Substitutions in a nanobody designed against UPF0235 protein B6U94_03665

The site on UPF0235 protein B6U94_03665, from Thermoprotei, mixes hydrophobic side chains with charged residues and exposed backbone. A binder must cover the nonpolar surface while replacing the hydrogen bonds that polar groups would otherwise make with water. All structures and binding effects described here are computed, and none has been measured.

Target sequence, possibly one domain of the protein: MYKYPIEETRGGVILRISVRTEHVEEKLALEGDSFVFYTPEPPIKGRANAALIRFLHRLFGISTSKIDIIHGVRSKNKIVILRGVSPELITSKIKALFEG

Starting nanobody: QVQLQESGGGLVQAGGSLRLSCAASGRTSGIEATAWFRQTPGKEREFVAAINYEFNLYLYADSVKGRLTISRGNAKNTVSLQMNVLKPDDTAVYYCAARLYINRKNYHYWGQGTQVTVSS

Computed backbone of the complex, before any changes:
Amino acid sequence: MYKYPIEETRGGVILRISVRTEHVEEKLALEGDSFVFYTPEPPIKGRANAALIRFLHRLFGISTSKIDIIHGVRSKNKIVILRGVSPELITSKIKALFEG
Amino acid sequence: QVQLQESGGGLVQAGGSLRLSCAASGRTSGIEATAWFRQTPGKEREFVAAINYEFNLYLYADSVKGRLTISRGNAKNTVSLQMNVLKPDDTAVYYCAARLYINRKNYHYWGQGTQVTVSS
């Protein structure tokens, strides 16, 4: 089974996400050892960060109040925490979208 | 019903590029995900890449990371696989497959395949 780049913590799950701004579309790709988030948003005024949080909320069904960028707010390479969820919730969601 | 047709395969030298296309026809509005698989004779079919359209989520096999890119094609109901820096190990028949929202089986619809041959 493919191992997702997901870390468990006491408070939830950590994702390492590289962000690519000014892309033609919004998407999330699991590219081997990291998540890459693509967004049309420019790299200004936290617009890409907001787009990422909304995307993760929609994808995993986690309240935006439980999704925080804890490192790399001003960097392409971000560490995001999803609070109050298990790694199994995250991996099972991804698996269901491609495997049923 | 959904019908899938792959195109764009062929013979290419190592290090070269190809672009595969998958055209879907029939009841295409129900497609939840489109994927590429590949198979060499005598081996099991290998997952390559997929798009889930509901969440715009893309998944790649580790073996193709950075070299093969799945995308929506320019024509409606098409999906492309851009293949760069090709290696002899990429030689295979490439299949397009579709999964429907209402038919919860994994990839139920498949194309006939297109051959990709990478010479050293």
């Amino acid at each position: 089974m493919y191992k997702y780049p997901i870390e468990e913590t006491r408070g939830g799950v950590i994702l390492r996400i590289s962000v690519r701004t000014e892309h033609v579309e919004e998407k999330l790709a699991l590219e081997g050892d990291s998540f890459v988030f693509y967004t049309p948003e420019p790299p200004i005024k936290g617009r890409a960060n907001a787009a990422l949080i909304r995307f993760l909320h929609r994808l995993f069904g986690i309240s935006t109040s439980k999704i925080d960028i804890i490192h790399g707010v001003r960097s392409k390479n971000k560490i995001v925490i999803l609070r109050g969820v298990s790694p199994e919730l995250i991996t099972s969601k991804i698996k269901a979208l491609f495997e049923g | 019903q959904v019908q899938l047709q792959e195109s764009g395969g062929g013979l290419v030298q190592a290090g070269g590029s190809l672009r595969l296309s998958c055209a879907a026809s029939g009841r295409t509005s129900g497609i939840e995900a489109t994927a590429w698989f590949r198979q060499t004779p005598g081996k099991e079919r290998e997952f390559v890449a997929a798009i889930n359209y509901e969440f715009n989520l893309y998944l790649y096999a580790d073996s193709v990371k950075g070299r093969l890119t799945i995308s929506r094609g320019n024509a409606k109901n098409t999906v492309s696989l851009q293949m760069n820096v090709l290696k002899p190990d990429d030689t295979a028949v490439y299949y397009c497959a579709a999964r429907l929202y209402i038919n919860r089986k994994n990839y139920h619809y498949w194309g006939q395949g297109t051959q990709v041959t990478v010479s050293s």

Numbering is sequential along each chain, with no antibody scheme applied. Residues belong to the binder unless marked as the target's. Each mutant is made from, and compared with, the best design so far, called the template.

In the starting model, CDR2 residues N56 and Y58 pair through their backbones with the target strand at L28 and L30. F55, L57 and L59 cover hydrophobic surface, while R99 and Y107 of CDR3 hydrogen-bond to the backbone near the target's C-terminus.

The mutant L57→F/L59→V/N106→S is predicted to be advantageous. In CDR2, F57 keeps the leucine's contacts with target L28, L59 and F98 and also reaches target L30, F35, I94 and L97, suggesting that the ring fills this hydrophobic pocket better. V59 still rests on target L30 and F98, and position 106 makes no steady contact with either residue. Y58 loses a hydrogen bond to target E25. The individual effects are not separable, and all three substitutions enter the template.

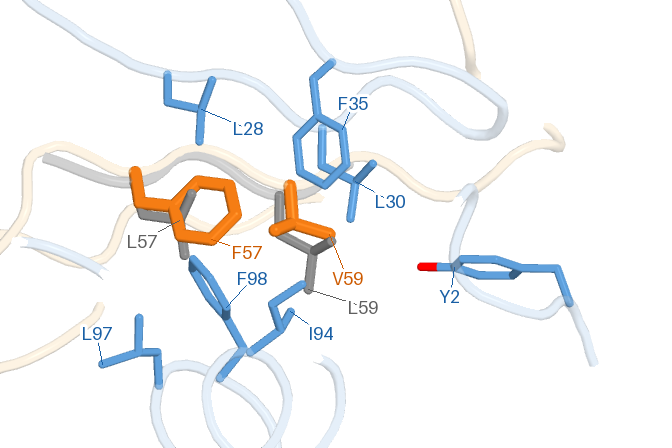
L57→F and L59→V near target L28, L30, F35, I94, L97 and F98, with old side chains in gray, new ones in orange and target residues in blue. Dashes in these pictures mark polar contacts in a single prediction; some don't hold up in repeat predictions, and the text doesn't count them.

With I51→P/F57→N/Y58→K, predicted affinity decreases sharply, and no reliable binding mode emerges. Asparagine is a polar replacement for the ring in the pocket, and lysine would bring positive charge next to target K27. Proline may also distort the strand leading into CDR2.

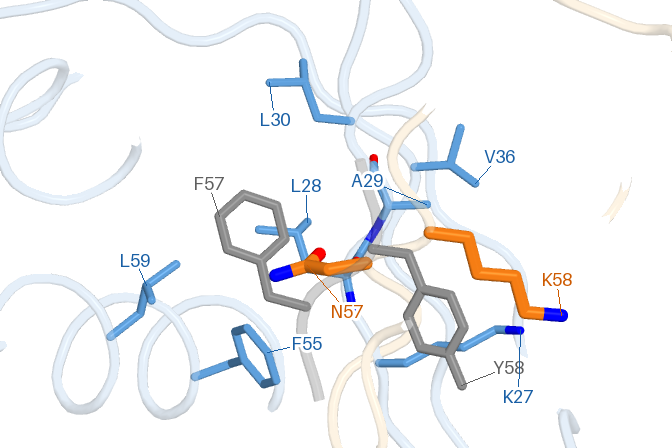
F57→N and Y58→K, overlaid on the template's pose, near target K27, L28, A29 and L30.

Y58→D/Y107→V is predicted to be severely damaging. The nanobody adopts a different pose, in which neither new residue steadily touches the target. In the template, Y58 lies on target K27 and A29, and Y107 both touches target F98 and hydrogen-bonds to its backbone, so two separate anchoring points change at once.

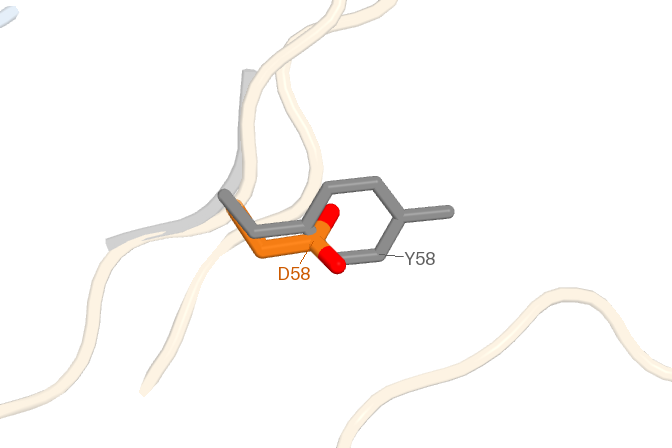
Y58→D with the old binder overlaid on the new pose, where no target residue is near enough to draw.

For F55→M/Y58→F/K105→R, the predicted effect is negative. M55 stays on target R58, L59 and L97 but misses target K93, whereas F58 preserves the tyrosine's packing and backbone pairing. R105 gives up a marginal contact with the target's tail, and R99 leaves target L97. Slightly looser packing on the target helices is a possible cause.

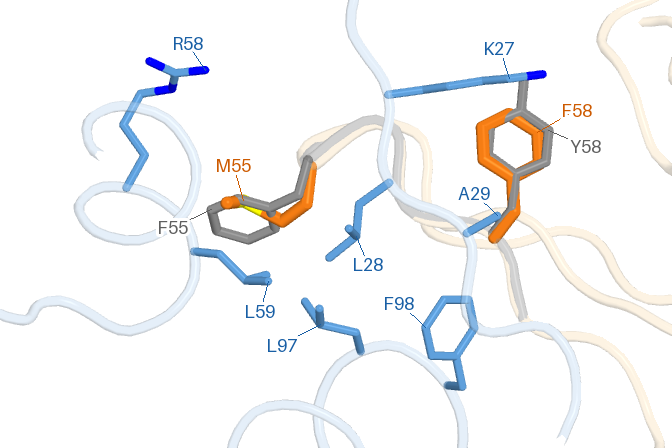
Y58→F and F55→M beside target K27, A29, R58, L59 and L97.

Computed binding goes down steeply with F55→W/R104→E. Tryptophan touches the same target residues as phenylalanine, although F57 loses target F35. E104 lacks the arginine's faint contact with target G100. These small changes do not explain so large a drop, though a new negative charge near the target's acidic end may contribute.

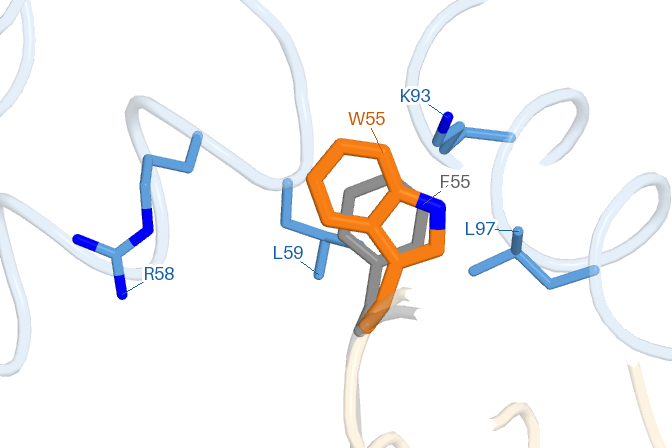
F55→W against target R58, L59, K93 and L97.

N52→S/V59→R/Y107→K is expected to reduce affinity greatly, and the model cannot place this mutant with confidence. The template's N52 and Y107 hydrogen-bond to the backbone of target L97 and F98, respectively, and the replacements may not reproduce that geometry. Arginine would also put a charge against hydrophobic target L30 and F98.

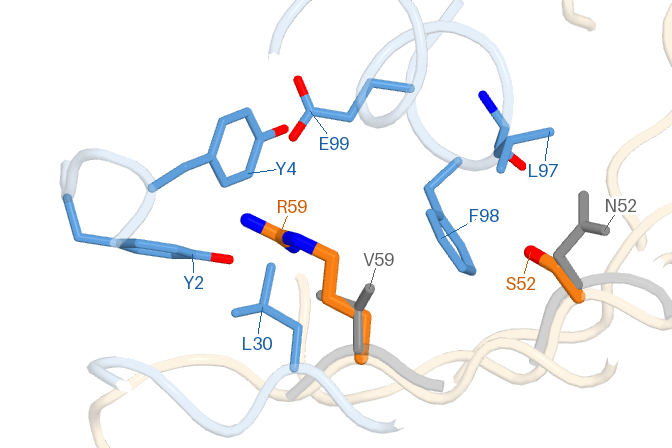
V59→R and N52→S, overlaid on the template's pose, near target L30, L97 and F98.

I51→V/F55→Y/R99→Y is predicted to be highly damaging and yields no dependable complex. I51 only grazes the target, while F55 sits against target L59 and L97, where an added hydroxyl may lack a partner. R99 hydrogen-bonds to the backbone of target A96 and F98. Arginine suits the free carbonyls at the end of a helix, and tyrosine is probably a poor stand-in.

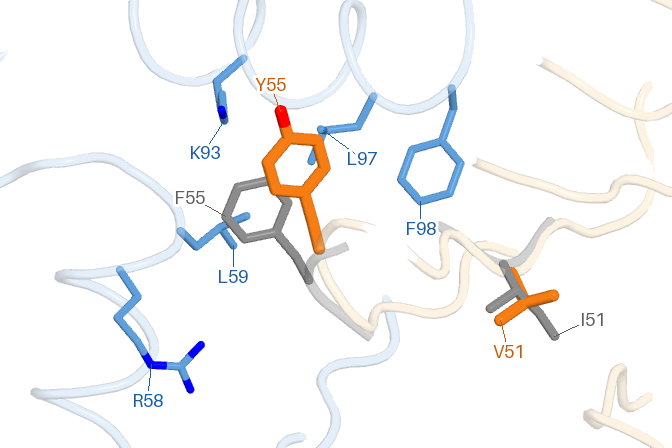
F55→Y and I51→V, overlaid on the template's pose, near target R58, L59, L97 and F98.

Predicted affinity also decreases markedly for Y58→D/R99→A, whose position on the target is uncertain. Alanine has no side-chain hydrogen-bond donor to replace the arginine's, and aspartate offers less surface than tyrosine to cover target K27 and A29.

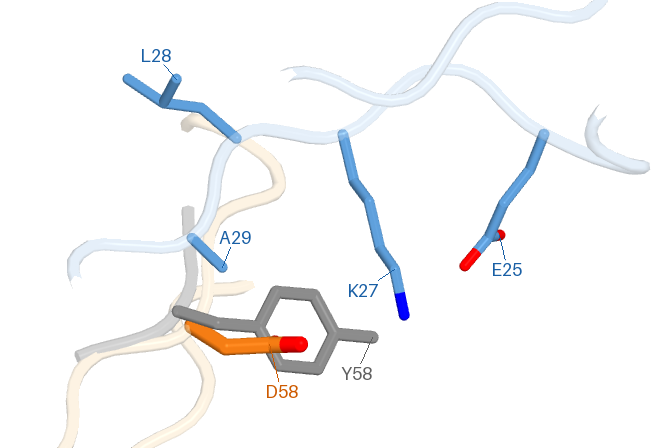
Y58→D, overlaid on the template's pose, near target E25, K27, L28 and A29.

The predicted effect of Y58→G/K105→L is strongly negative, with no well-defined pose. K105 only brushes target E99 and G100. Glycine is the likelier cause, since it removes the packing on target K27 and A29 and adds flexibility to a segment that pairs with the target strand.

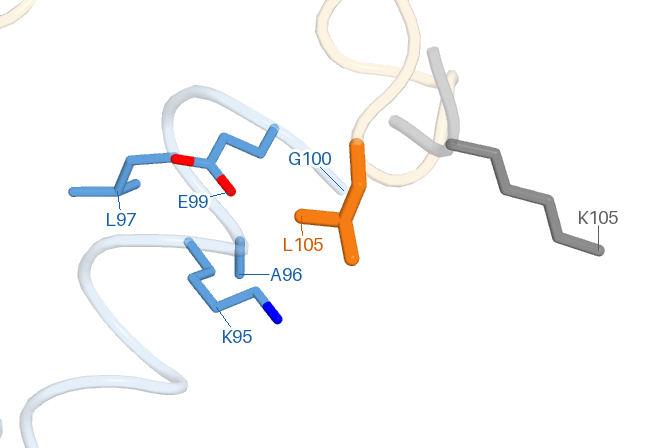
K105→L, overlaid on the template's pose, near target K95, E99 and G100.

A33→V/K105→T is expected to enhance affinity. Position 33 in CDR1 touches target L97 only lightly before and after, and T105 just grazes target G100. The larger changes occur elsewhere: framework F47 meets target F98 as A50 and N52 withdraw from it, and Y58 regains its hydrogen bond to target E25. F55 loses target K93, and D62 approaches the like-charged target D33. The gain may reflect a small resettling of the interface, but the contacts give no clear cause. Both substitutions are carried forward.

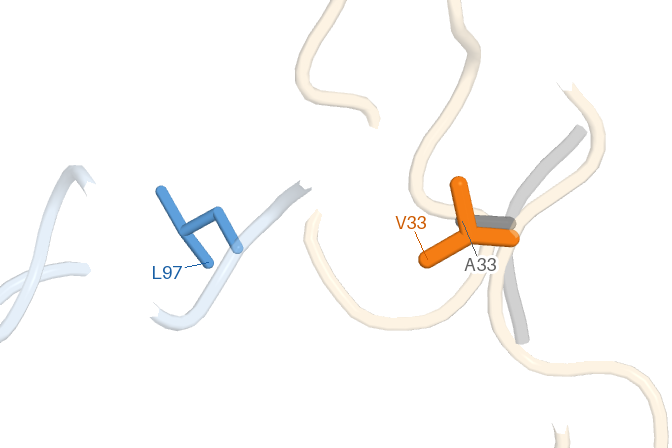
A33→V next to target L97.

With F55→V/R99→G/S106→D, computed binding goes down substantially and no credible pose remains. Valine has less reach toward target R58, L59 and L97, and glycine removes the side chain that in this template bonds to the backbone of target A96 and E99. Aspartate adds negative charge near the target's C-terminus.

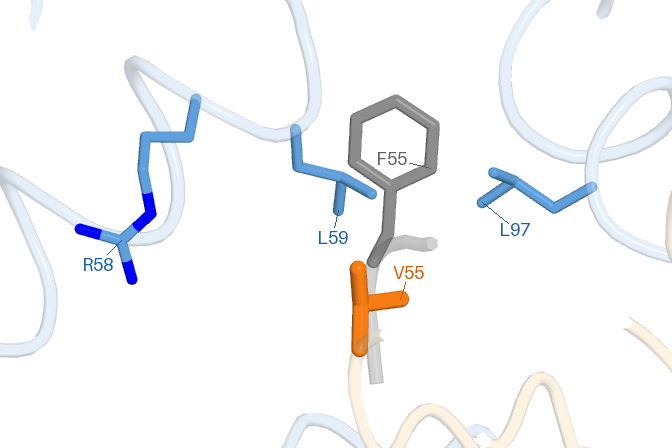
F55→V, overlaid on the template's pose, near target R58, L59 and L97.

N56→D/T105→D/S106→Y is predicted to be very damaging, and its binding mode is unresolved. N56 hydrogen-bonds to the backbone of target E26 and lies against target K27. Aspartate lacks the amide's hydrogen-bond donor and would sit near acidic target E25 and E26, a plausible mismatch. The two CDR3 substitutions replace residues that scarcely reach target G100.

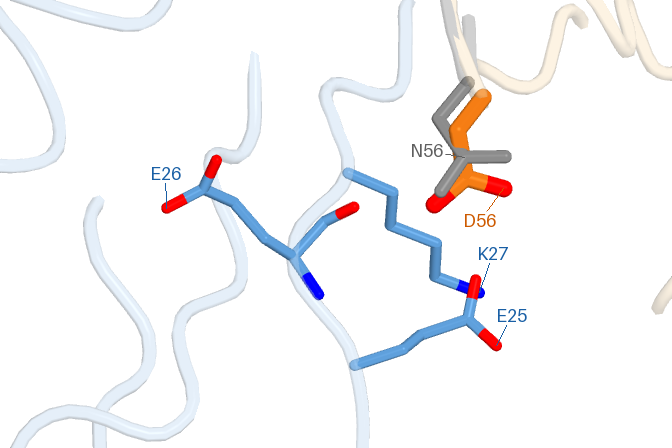
N56→D, overlaid on the template's pose, near target E25, E26 and K27.

For A50→F/F57→W, predicted affinity decreases heavily, and the model finds no convincing arrangement. A50 lies just beside target F98, and F57 already fits against target L28, L30 and L97. Enlarging both may overcrowd the hydrophobic center.

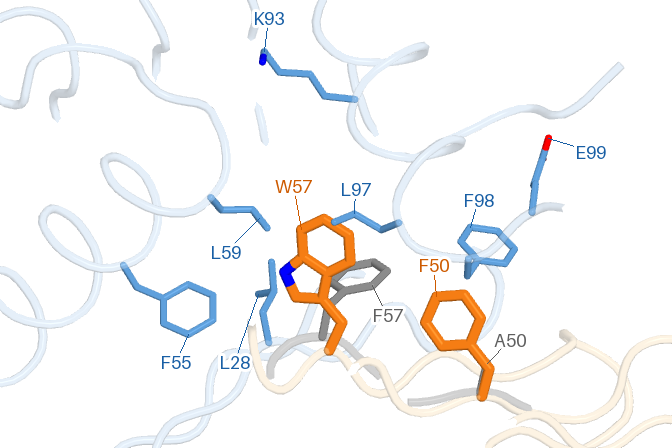
F57→W and A50→F, overlaid on the template's pose, near target L28, L59, L97 and F98.

A50→L/F57→L is likewise expected to reduce affinity greatly, again without a trustworthy pose. Leucine at 57 was compatible with the starting complex, so suspicion falls on extra bulk at 50, although losing the ring's wider coverage may add to the cost.

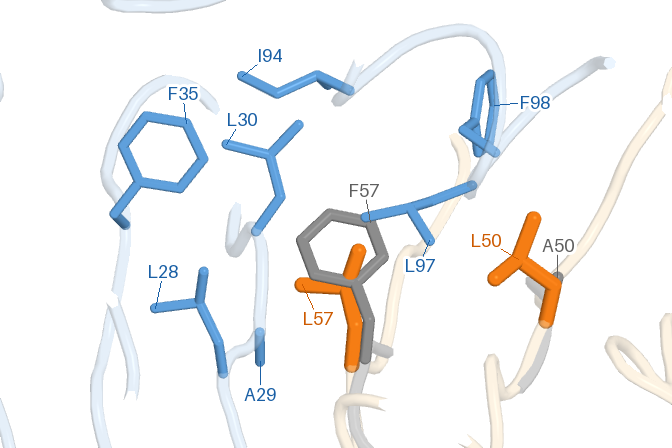
F57→L and A50→L near target L28, L30, F35, L97 and F98.

The predicted effect of N56→G/V59→L is large and negative. G56 retains its backbone pairing with target L28 but loses the hydrogen bond to target E26 and the contact with target K27. L59 touches the same target residues as valine, while A50 and N52 replace F47 against target F98. The result suggests that the asparagine side chain matters beyond strand pairing, though it is not changed alone.

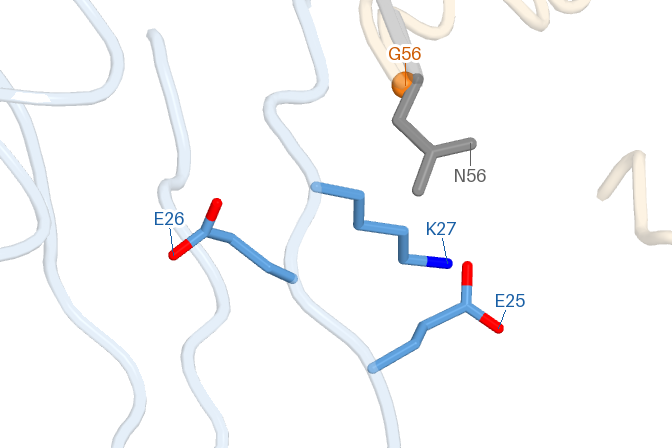
N56→G beside target E25, E26 and K27.

Computed binding goes up with Y53→H/I102→D. Neither position, in CDR2 and CDR3 respectively, makes steady target contact before or after. F57, however, recovers contacts with target F35 and L59. An indirect effect on loop shape is possible, but the contacts do not reveal a mechanism. This mutant becomes the template.

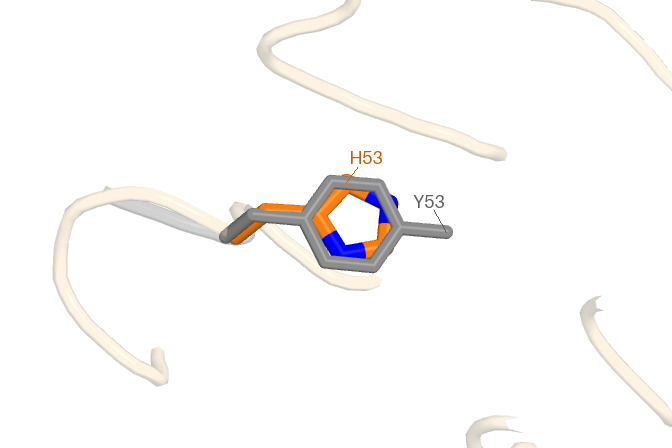
Y53→H, with no target residue close enough to be drawn.

F57→E/R99→K is predicted to be severely damaging and cannot be placed reliably. Glutamate would bury a charge among target L28, L30, F35, L59 and L97. Lysine keeps the positive charge at 99 but may not span the backbone of target A96 and E99 as the broader guanidinium group does.

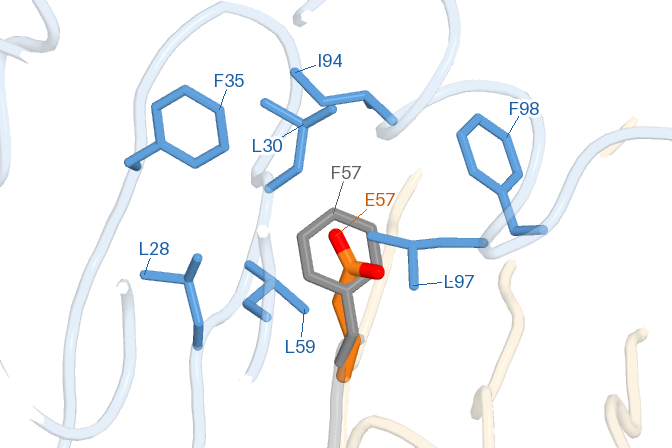
F57→E, overlaid on the template's pose, among target L28, L30, F35, L59 and L97.

With N56→D/Y107→F, predicted affinity decreases sharply and the pose is again uncertain. Both substitutions preserve shape while removing a hydrogen-bond donor. This is consistent with a need for the bonds from N56 and Y107 to the backbone of target E26 and F98, although either change could dominate.

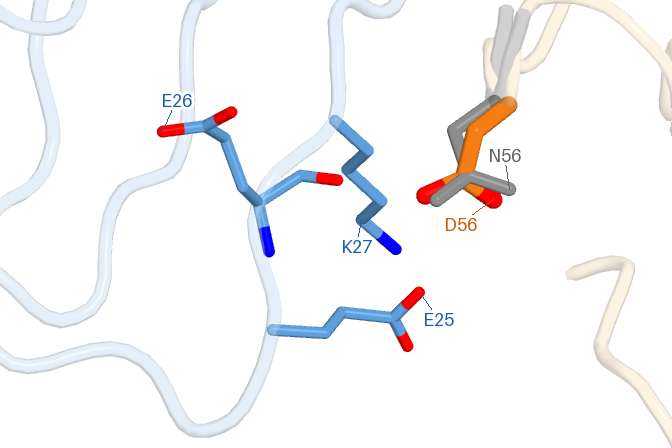
N56→D, overlaid on the template's pose, beside target E25, E26 and K27.

Y58→D/V59→Y is expected to reduce affinity considerably. D58 keeps the strand pairing and forms a salt bridge with target K27, and Y59 reaches target Y4 as well as L30 and F98. Yet V33 and F47 lose target F98, which A50 and N52 now touch, and F57 loses target F35. The new contacts apparently fail to compensate for disturbed hydrophobic packing.

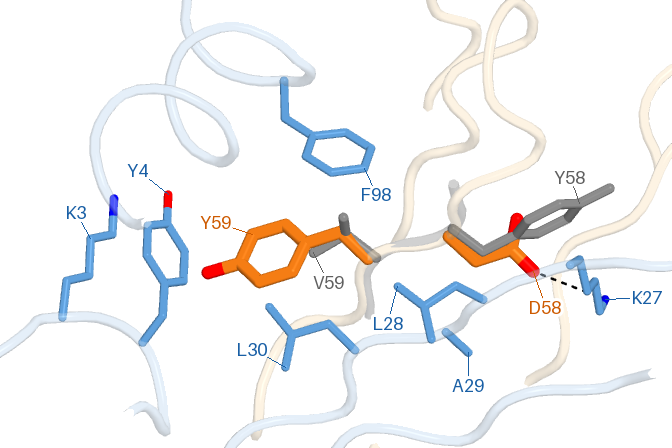
Y58→D and V59→Y near target Y4, K27, A29, L30 and F98.

The best design overall carries A33→V/Y53→H/L57→F/L59→V/I102→D/K105→T/N106→S. Its modelled interface is confident, and its predicted binding is far better than that of the starting nanobody.

Final sequence: QVQLQESGGGLVQAGGSLRLSCAASGRTSGIEVTAWFRQTPGKEREFVAAINHEFNFYVYADSVKGRLTISRGNAKNTVSLQMNVLKPDDTAVYYCAARLYDNRTSYHYWGQGTQVTVSS

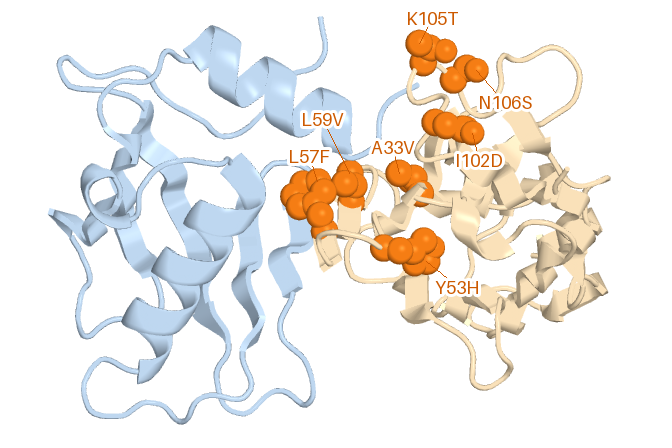
The final complex, with the target in pale blue, the binder in pale orange and side chains that differ from the start as orange spheres.

For this target, the predictions favor a CDR2 that extends the target strand and fills the neighboring hydrophobic pocket. N56, Y58 and framework Y60 pair with the backbone from target L28 to G32. Phenylalanine is preferred at 57 in the pocket and at 55 against target R58, L59 and L97, with an aromatic residue at 58 over target K27 and A29. Compact V33 and V59 join F47 and R99 around target F98. The favored polar contacts come from N52, N56, R99 and Y107, which hydrogen-bond to target backbone, and from K65, which forms a salt bridge with target D33.

The predictions disfavor polar or charged residues at 57, added bulk at 50 or 59, small or charged residues at 58, and loss of the hydrogen-bond donors at 56, 99 and 107. Peripheral positions such as 53, 102 and 105 leave more room for change. Because every mutant combines several substitutions, these preferences for individual positions remain inferences.